Antibody Fv designs against a cadherin domain of human Protocadherin Fat 4

The starting design is an antibody Fv that lies along the strands of a cadherin domain from human Protocadherin Fat 4. All structures and outcomes described here are computed, and none has been measured.

Target sequence: DQLSYEVTLSESEPVNSRFFKVQASDKDSGANGEIAYTIAEGNTGDAFGIFPDGQLYIKSELDRELQDRYVLMVVASDRAVEPLSATVNVTVILEDVNDNRPLF

Starting design: VH: QVQLVQSGGEVKKPGASVKVSCKASGYNLFTNSTSWVRQAPGQGLEWMGWIFPNFDEEKYAQKVQGRVSMTIDTHTSTANMELRSLRSDDTAVYYCAKNTLHYRSGKYYLLIDVWGQGTTVTVSS VL: DVVMTQSPLSLPVTLGQPASISCRSSQSLQDSIGENYLSWFQQRPGQSPRRLIYKASKRASGVPDRFSGSGSGTDFTLKISRVEAEDVGVYYCMQDFHAPPTFGGGTKVEIK

A model of the two together, with the target as the first chain:
């Protein structure tokens, strides 16, 4: 089965928040290849970015009213002479800002 | 649909061990966290610990530290909790529960969501 | 450990009438940005707990809108706007802001 992560964020999380790091298993026999990560699908509106080390971050301001759920297809590729790749899905769920001020 | 189906009830003697199994469906057990909670007869709920397999992390409540093990079998989609050196006050219904992962400003929170049906463990001499 | 105190311990109710359950924590459950990490669970007789509310006021999926949560910091309330027969059971609050997670002692809701 394909690996699938799920993480919930507030829509008020600021741009550049580094909210989740994807880590692929490095099972290369005898090789210590670097793994590079990209977001191949599901990144509507360029809302998220990923650093080459697998760190996801918020790239654009989030608006739950426009889209409250993203399924990001993250591709991990080694940098061997003949690259191998694997995919993992990261589901990002956005929630409303929770305002619990007392009412009078 | 997320479901957690637990193994059947057991009767044990003091000093024995018990293993409670929790089969998950509708989500991936390896990429999600599982909590274990117990409820003694007529009592409230007591958190026992959690496991997050993909990150190789686990935490146990102090009261059971050293006597409890939590593992995941990804092949069968089954979470297991083993409690050793049983005492009569370990008599309880044992629940597994799926957590949801929440991120807020540099911190992660694991919130209990869906519960299994419970497994009654009776420890009597 | 954070002590969670519920009141009342027993709550006899009349069908169709509102009900209110209080939960107090010995420490604040509010983070620096104002979110409160307090959940409410319902345990019907002979059943496992079911999540009703998380983060103090957010209703879990599939939970009827007659259930609502409110409060912040150390004082929280679960309300049932119109009690139905299936609402009988024990209600627990739980905090997961401070390690370890802790539960309240429960409030038993019964039909008069």
């Amino acid at each position: 089965d394909q690996l699938s992560y799920e993480v919930t964020l507030s829509e008020s999380e600021p741009v550049n928040s580094r909210f989740f790091k994807v880590q692929a298993s490095d099972k290369d026999s005898g090789a210590n290849g670097e793994i590079a990560y990209t977001i191949a699908e599901g990144n509507t509106g360029d809302a998220f970015g990923i650093f080459p080390d697998g760190q996801l971050y918020i790239k654009s301001e989030l608006d739950r009213e426009l889209q409250d759920r993203y399924v990001l297809m993250v591709v991990a590729s080694d940098r061997a002479v003949e690259p191998l790749s694997a995919t993992v899905n990261v589901t990002v769920i956005l929630e409303d800002v929770n305002d619990n001020r007392p009412l009078f | 649909q997320v479901q957690l189906v637990q193994s059947g009830g057991e009767v044990k003697k003091p000093g024995a061990s018990v293993k409670v199994s929790c089969k998950a469906s509708g989500y991936n057990l390896f990429t999600n966290s599982t909590s274990w909670v117990r409820q003694a007869p007529g009592q409230g709920l007591e958190w026992m610990g959690w496991i997050f397999p993909n990150f190789d992390e686990e935490k146990y409540a102090q009261k059971v530290q050293g006597r409890v093990s939590m593992t995941i079998d990804t092949h069968t989609s089954t979470a297991n909790m083993e409690l050793r050196s049983l005492r009569s006050d370990d008599t309880a219904v044992y629940y597994c529960a799926k957590n949801t992962l929440h991120y807020r400003s540099g911190k992660y929170y694991l919130l209990i969501d869906v519960w299994g049906q419970g497994t009654t463990v009776t420890v009597s001499s | 450990d954070v002590v969670m105190t519920q009141s009342p311990l027993s709550l006899p109710v009349t069908l169709g009438q509102p009900a209110s359950i209080s939960c107090r924590s010995s420490q604040s459950l509010q983070d620096s940005i104002g979110e409160n990490y307090l959940s409410w669970f319902q345990q019907r007789p002979g059943q496992s707990p079911r999540r009703l509310i998380y983060k103090a006021s957010k209703r879990a999926s599939g939970v009827p809108d007659r259930f609502s949560g409110s409060g912040s910091g150390t004082d929280f309330t679960l309300k049932i706007s119109r009690v139905e027969a299936e609402d009988v059971g024990v209600y627990y609050c739980m905090q997961d802001f401070h390690a370890p997670p802790t539960f309240g002692g429960g409030t038993k809701v019964e039909i008069k």

Numbering runs sequentially along each chain, without an antibody numbering scheme. Binder residues are marked VH or VL, and unmarked residues belong to the target.

CDR-H3 occupies the middle of the site. VH Leu101 and VH Tyr103 form backbone hydrogen bonds with Thr8, while the loop's side chains reach Val7, Glu13, Phe19, Phe20 and their neighbors. On one side, CDR-H1 and CDR-H2 cover Leu3 to Tyr5 and Phe20. On the other, CDR-L2 and the adjacent framework residue VL Tyr54 meet Glu95, Asp96 and Asn98. Each design below is made from, and compared with, the parent sequence, meaning the best one found up to that point.

Design 1. According to the prediction, the VL E35D/A56E variant binds the target worse than the parent sequence. VL Glu35 in CDR-L1 grazes Asn98, and the shorter aspartate has no lasting contact. In CDR-L2, the new VL Glu56 just reaches Asn98, where alanine made no steady contact. VH Tyr103 also loses its packing on Leu9. Added negative charge near the acidic Glu95 and Asp96 may be unfavorable, but the two replacements cannot be separated. Neither is kept.

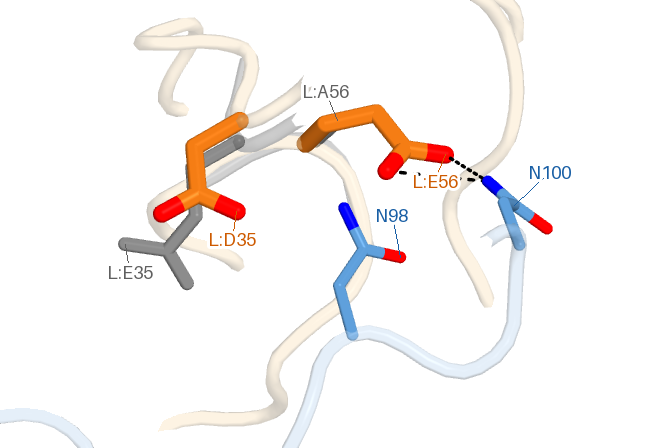
VL E35D/A56E near target Asn98 and Asn100, with old side chains in gray, new ones in orange and target residues in blue. Dashes in these pictures mark polar contacts in a single prediction; the text follows the consensus of the predictions, so the two can differ.

Design 2. The binder with VH Y108M should bind the target far less avidly than the parent sequence. VH Tyr108 in CDR-H3 rests against Phe19 and hydrogen bonds to its backbone. With methionine, the model cannot place the Fv reliably. Methionine is hydrophobic but has no hydrogen bond donor in its side chain, which suggests that nonpolar contact is not enough here. The parent stands.

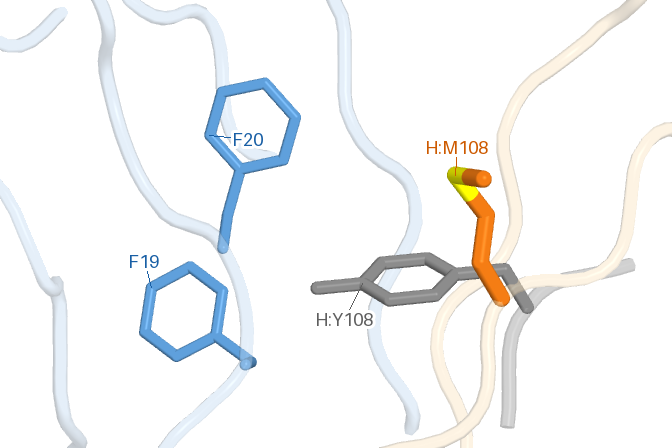
VH Y108M beside target Phe19 and Phe20.

Design 3. With VH T31Q/R104H, predicted binding weakens sharply. VH Thr31 in CDR-H1 fits against Leu3, Ser4 and Tyr5 and hydrogen bonds to the Ser4 backbone. VH Arg104 in CDR-H3 hydrogen bonds to Ser10 and Ser12 and forms a salt bridge with Glu13. The variant has no dependable binding mode. Glutamine may be too long for the threonine site, and histidine lacks the reach and steady charge of arginine, but either could be responsible. Both are discarded.

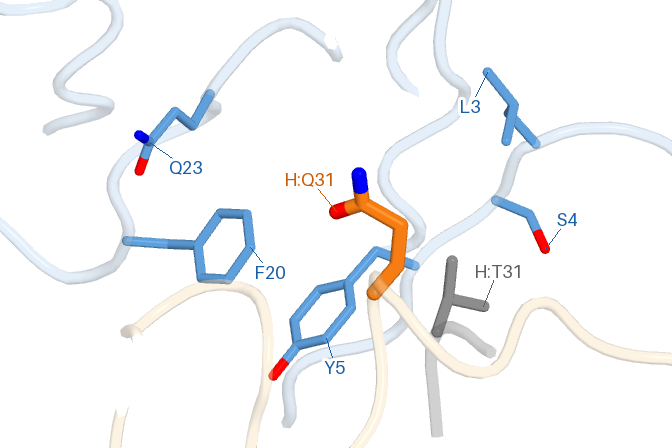
VH T31Q with target Leu3, Ser4, Tyr5, Phe20 and Gln23.

Design 4. The VH L101K variant shows greatly reduced binding to the target in the model. VH Leu101 lies on the hydrophobic pair Val7 and Phe20 while its backbone pairs with Thr8. The lysine variant cannot be positioned with confidence. The likely reason is the cost of burying a charged group on a nonpolar patch. Leucine stays.

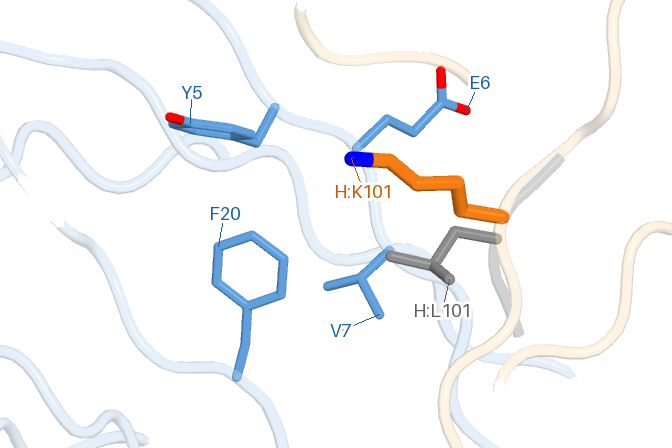
VH L101K laid onto the parent's pose, with target Tyr5, Glu6, Val7 and Phe20.

Design 5. Taken alone, the VH N54S variant may well bind the target more tightly than the parent sequence, the prediction suggests. VH Asn54 in CDR-H2 both contacts Tyr5 and hydrogen bonds to it. Serine keeps the contact, without the hydrogen bond in this model. The contacts therefore do not explain the gain, although a smaller side chain may fit more easily beside the ring. VH N54S enters the parent sequence.

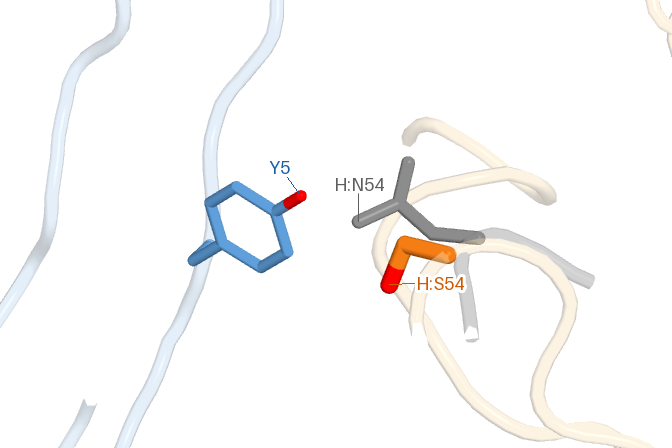
VH N54S next to target Tyr5.

Design 6. In the presence of VH Y103V and VL K55E/S57G, modelled binding to the target appears severely diminished. In the parent, VH Tyr103 spreads over Glu13 and Phe19, VL Lys55 forms a salt bridge with Glu95, and VL Ser57 lightly touches Asn98. No reliable complex emerges for the variant. Valine offers much less surface than tyrosine, and VL Glu55 would face a like charge, so there are at least two plausible causes. None of the three is retained.

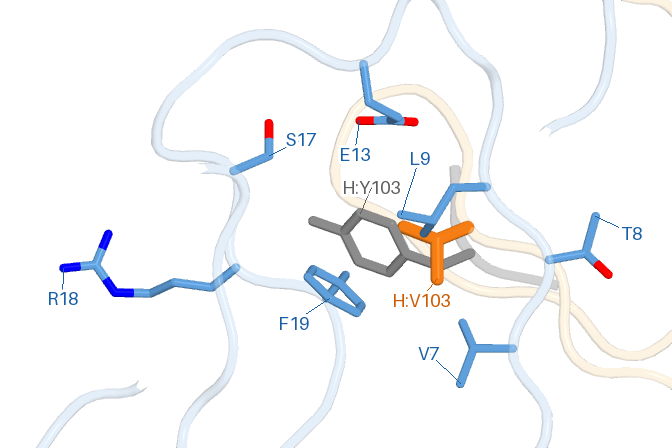
VH Y103V with target Val7 to Leu9, Glu13 and Ser17 to Phe19.

Design 7. According to the prediction, the variant with VH L101I/R104Y and VL K55Y binds far worse than the parent sequence. VH Ile101 keeps the backbone bond to Thr8 but loses leucine's packing on Val7 and Phe20, so side-chain shape may matter as well as hydrophobicity. VH Tyr104 only brushes Glu13, and VL Tyr55 lies against Glu95, with both salt bridges gone. The Fv shifts, and VH Thr31 and VL Tyr54 lose packing on Ser4 and Glu95, respectively. The loss cannot be assigned to one replacement, and the parent is unchanged.

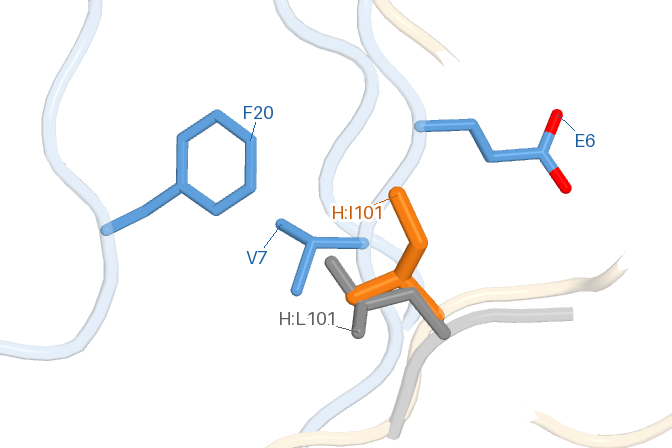
VH L101I with target Glu6, Val7 and Phe20.

Design 8. The binder with VH R104H/S105Q/Y108D should bind much less avidly than the parent sequence. VH His104 hydrogen bonds to Glu13 but loses arginine's contacts with Ser10 and Ser12. VH Gln105 keeps the backbone-mediated bond to Glu13 that serine made. VH Asp108 scarcely reaches Phe19 and no longer bonds to its backbone, perhaps because aspartate is short and cannot donate a hydrogen bond. VH Ser54 gains a hydrogen bond to Tyr5, but the set as a whole is dropped.

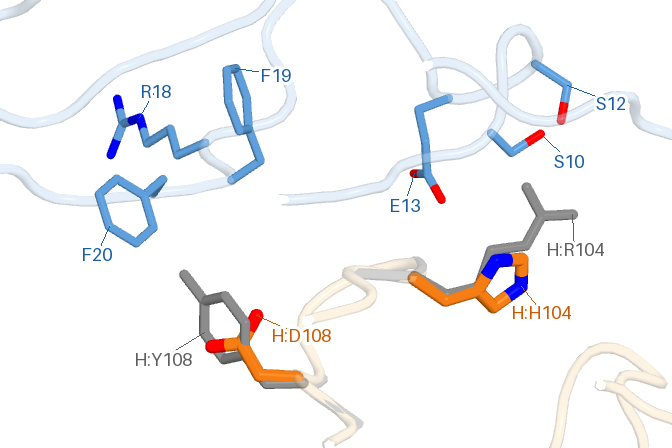
VH R104H/Y108D with target Ser10, Ser12, Glu13 and Arg18 to Phe20.

Design 9. With VH N28I/N32S/Y108Q, predicted binding improves. In CDR-H1, VH Ile28 settles against Asp1, where asparagine only skimmed Leu3, and VH Ser32 gives up a marginal contact with Ser4. VH Gln108 loses tyrosine's packing on Phe19 but preserves the hydrogen bond to its backbone. Set beside methionine and aspartate, this suggests that a donor with enough reach matters more here than a ring. Around Tyr5, VH Phe52 and VH Phe55 gain packing and VH Ser54 gains a hydrogen bond, while VH Thr31 loses its packing on Ser4. The gain belongs to the group, and all three replacements are carried forward.

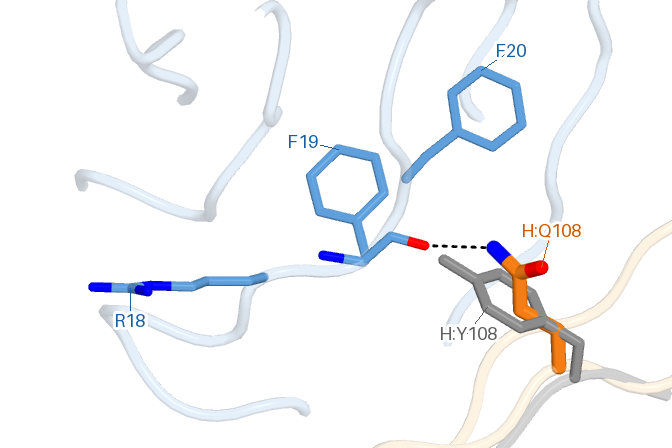
VH Y108Q with target Arg18, Phe19 and Phe20.

Design 10. The VH I28N variant shows reduced binding to the target in the model. This reversion trades isoleucine's packing on Asp1 for faint contacts with Gln2, Leu3 and Ser4, and VH Phe52 comes away from Tyr5. As a single replacement, it indicates that VH Ile28 contributes in its own right, possibly by helping to seat the VH loops at this end of the domain. Isoleucine is retained.

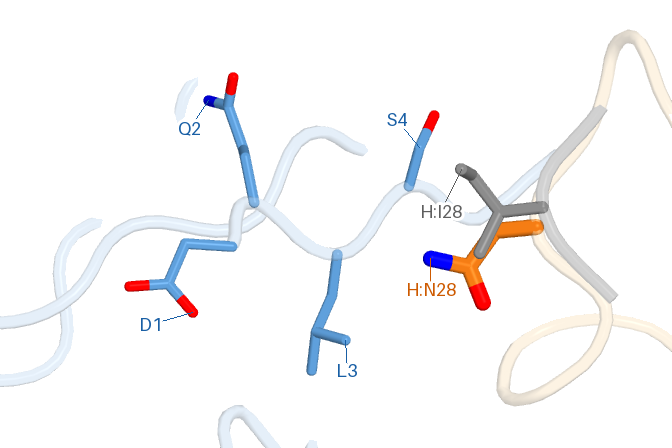
VH I28N with target Asp1, Gln2, Leu3 and Ser4.

Design 11. The VH I28N/T31V/S54N variant may well bind far less tightly than the parent sequence, going by the prediction. In the parent, these positions contact Asp1, Leu3, the Ser4 backbone and Tyr5, whereas the variant has no trustworthy placement. Valine resembles threonine in shape but lacks the hydroxyl for hydrogen bonding to Ser4. Asparagine has already fared worse at each of the other two positions, so valine cannot take all the blame. The parent stands.

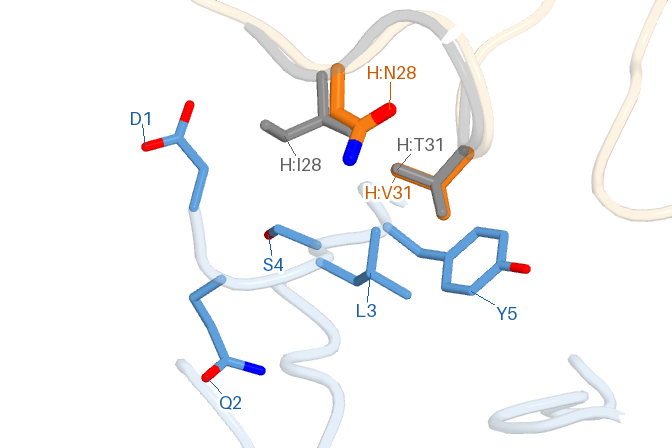
VH I28N/T31V laid onto the parent's pose, with target Asp1 to Tyr5.

Design 12. In the presence of VH T31S/Y103F/S105H, modelled binding appears greatly diminished, and the position of the Fv becomes uncertain. Serine drops the methyl group of VH Thr31, which sits against Leu3 and Tyr5. Phenylalanine drops the hydroxyl of VH Tyr103, which in this parent hydrogen bonds to the Arg18 backbone. Histidine adds bulk where VH Ser105 meets Glu13. Any of these could matter, and none is kept.

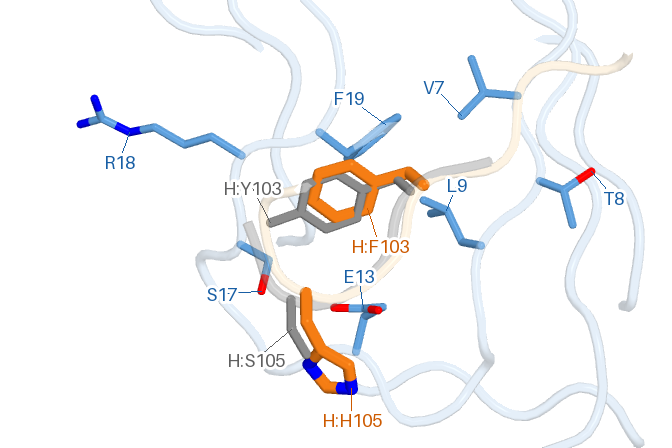
VH Y103F/S105H with target Val7 to Leu9, Glu13 and Ser17 to Phe19.

Design 13. According to the prediction, the VH Y103D/R104G variant binds far worse than the parent sequence, with no well-defined complex. Aspartate removes the ring that covers Glu13, Arg18 and Phe19 and brings a negative charge near Glu13. Glycine removes arginine's contacts with Ser10 and Glu13 and may loosen CDR-H3. The two effects are not separable, and both replacements are set aside.

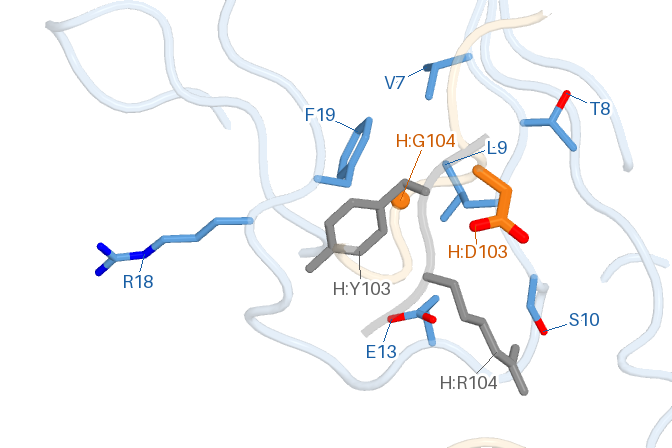
VH Y103D/R104G laid onto the parent's pose, with target Val7 to Ser10, Glu13, Arg18 and Phe19.

Design 14. The binder with VH R104S and VL P101H should bind more avidly than the parent sequence. VH Ser104 hardly touches Glu13, giving up the salt bridge and the Ser10 contacts. VL position 101, in CDR-L3, has no steady target contact as either proline or histidine. The only new contact is VL Glu35 against Val97. The contacts leave the gain largely unexplained, and neither replacement can be credited alone. The arginine salt bridge is evidently dispensable in this setting, so earlier losses involving VH position 104 may owe much to the accompanying replacements. Both changes join the parent sequence.

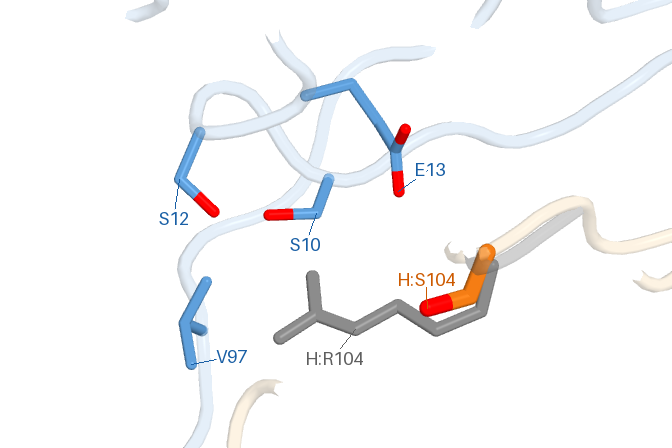
VH R104S with target Ser10, Ser12, Glu13 and Val97.

Design 15. With VH E58T and VL I33N, predicted binding holds about steady. VH position 58 in CDR-H2 has no lasting target contact before or after. In CDR-L1, VL Asn33 hydrogen bonds to Glu13, where isoleucine loosely bordered Ser10, Ser12, Glu13, Val97 and Arg101. VL Glu35 meanwhile loses its packing on Val97, which may offset the new bond. The parent is kept.

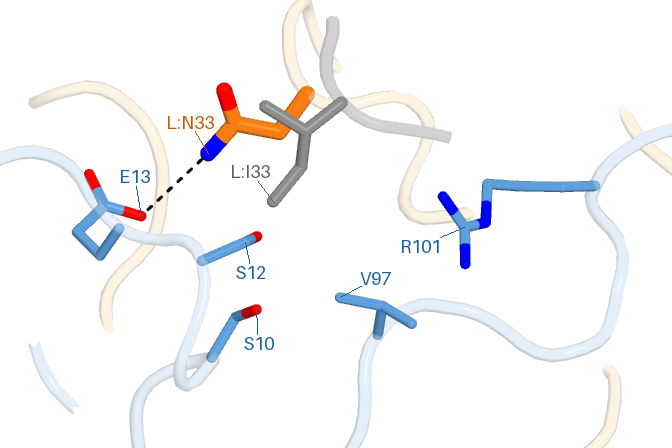
VL I33N with target Ser10, Ser12, Glu13, Val97 and Arg101.

Design 16. The VH F55Q variant shows essentially unchanged binding in the model. VH Phe55 in CDR-H2 lies against Tyr5 and Phe20, whereas glutamine makes only glancing contacts with them and Gln23. This aromatic packing apparently adds little, though the contacts do not show why. The replacement is not adopted.

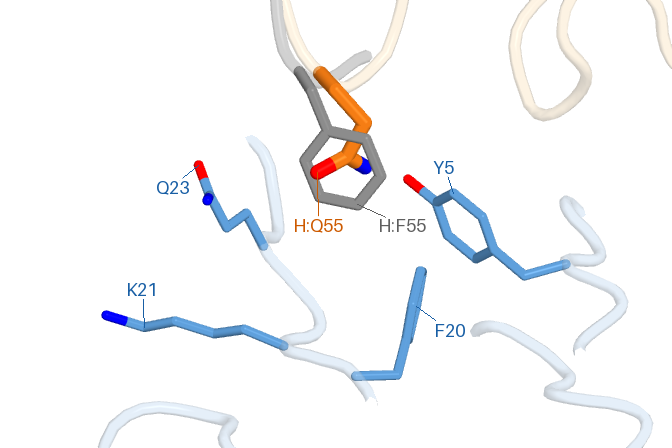
VH F55Q with target Tyr5, Phe20, Lys21 and Gln23.

The best sequence overall is design 14, which carries VH N28I/N32S/N54S/R104S/Y108Q and VL P101H. It is predicted to bind far better than the starting design, and its interface is modelled with confidence.

Final design: VH: QVQLVQSGGEVKKPGASVKVSCKASGYILFTSSTSWVRQAPGQGLEWMGWIFPSFDEEKYAQKVQGRVSMTIDTHTSTANMELRSLRSDDTAVYYCAKNTLHYSSGKQYLLIDVWGQGTTVTVSS VL: DVVMTQSPLSLPVTLGQPASISCRSSQSLQDSIGENYLSWFQQRPGQSPRRLIYKASKRASGVPDRFSGSGSGTDFTLKISRVEAEDVGVYYCMQDFHAPHTFGGGTKVEIK

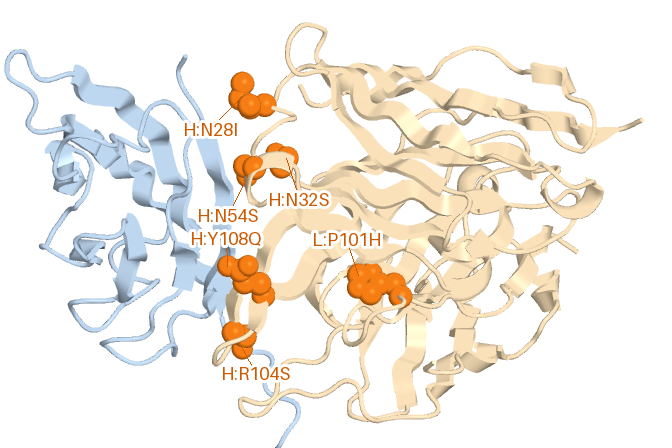
The whole final complex, with the target in pale blue, the binder in pale orange and side chains that differ from the start as orange spheres.

For this target, the predictions favor a CDR-H3 that pairs its backbone with Thr8, places leucine at VH 101 on Val7 and Phe20, and lays tyrosine at VH 103 across Glu13, Arg18 and Phe19. VH 108 appears to need a side chain that can hydrogen bond to the Phe19 backbone, as tyrosine and glutamine do. Near the target's N-terminus, the favored residues are isoleucine at VH 28, threonine at VH 31 and a small serine at VH 54 beside Tyr5. At the other end, VL Tyr54, Lys55 and Lys58 gather around Glu95, with VL Ser57 reaching Asn98. Support for VH Thr31, VH Tyr103 and VL Lys55 comes only from combined replacements, and VL Tyr54 and Lys58 are untested.

There is room for variation at VH 55, and VH 104 need not be arginine. The predictions argue most directly against lysine on the Val7 and Phe20 patch and methionine at VH 108, and more tentatively against acidic residues facing Glu13 or Glu95.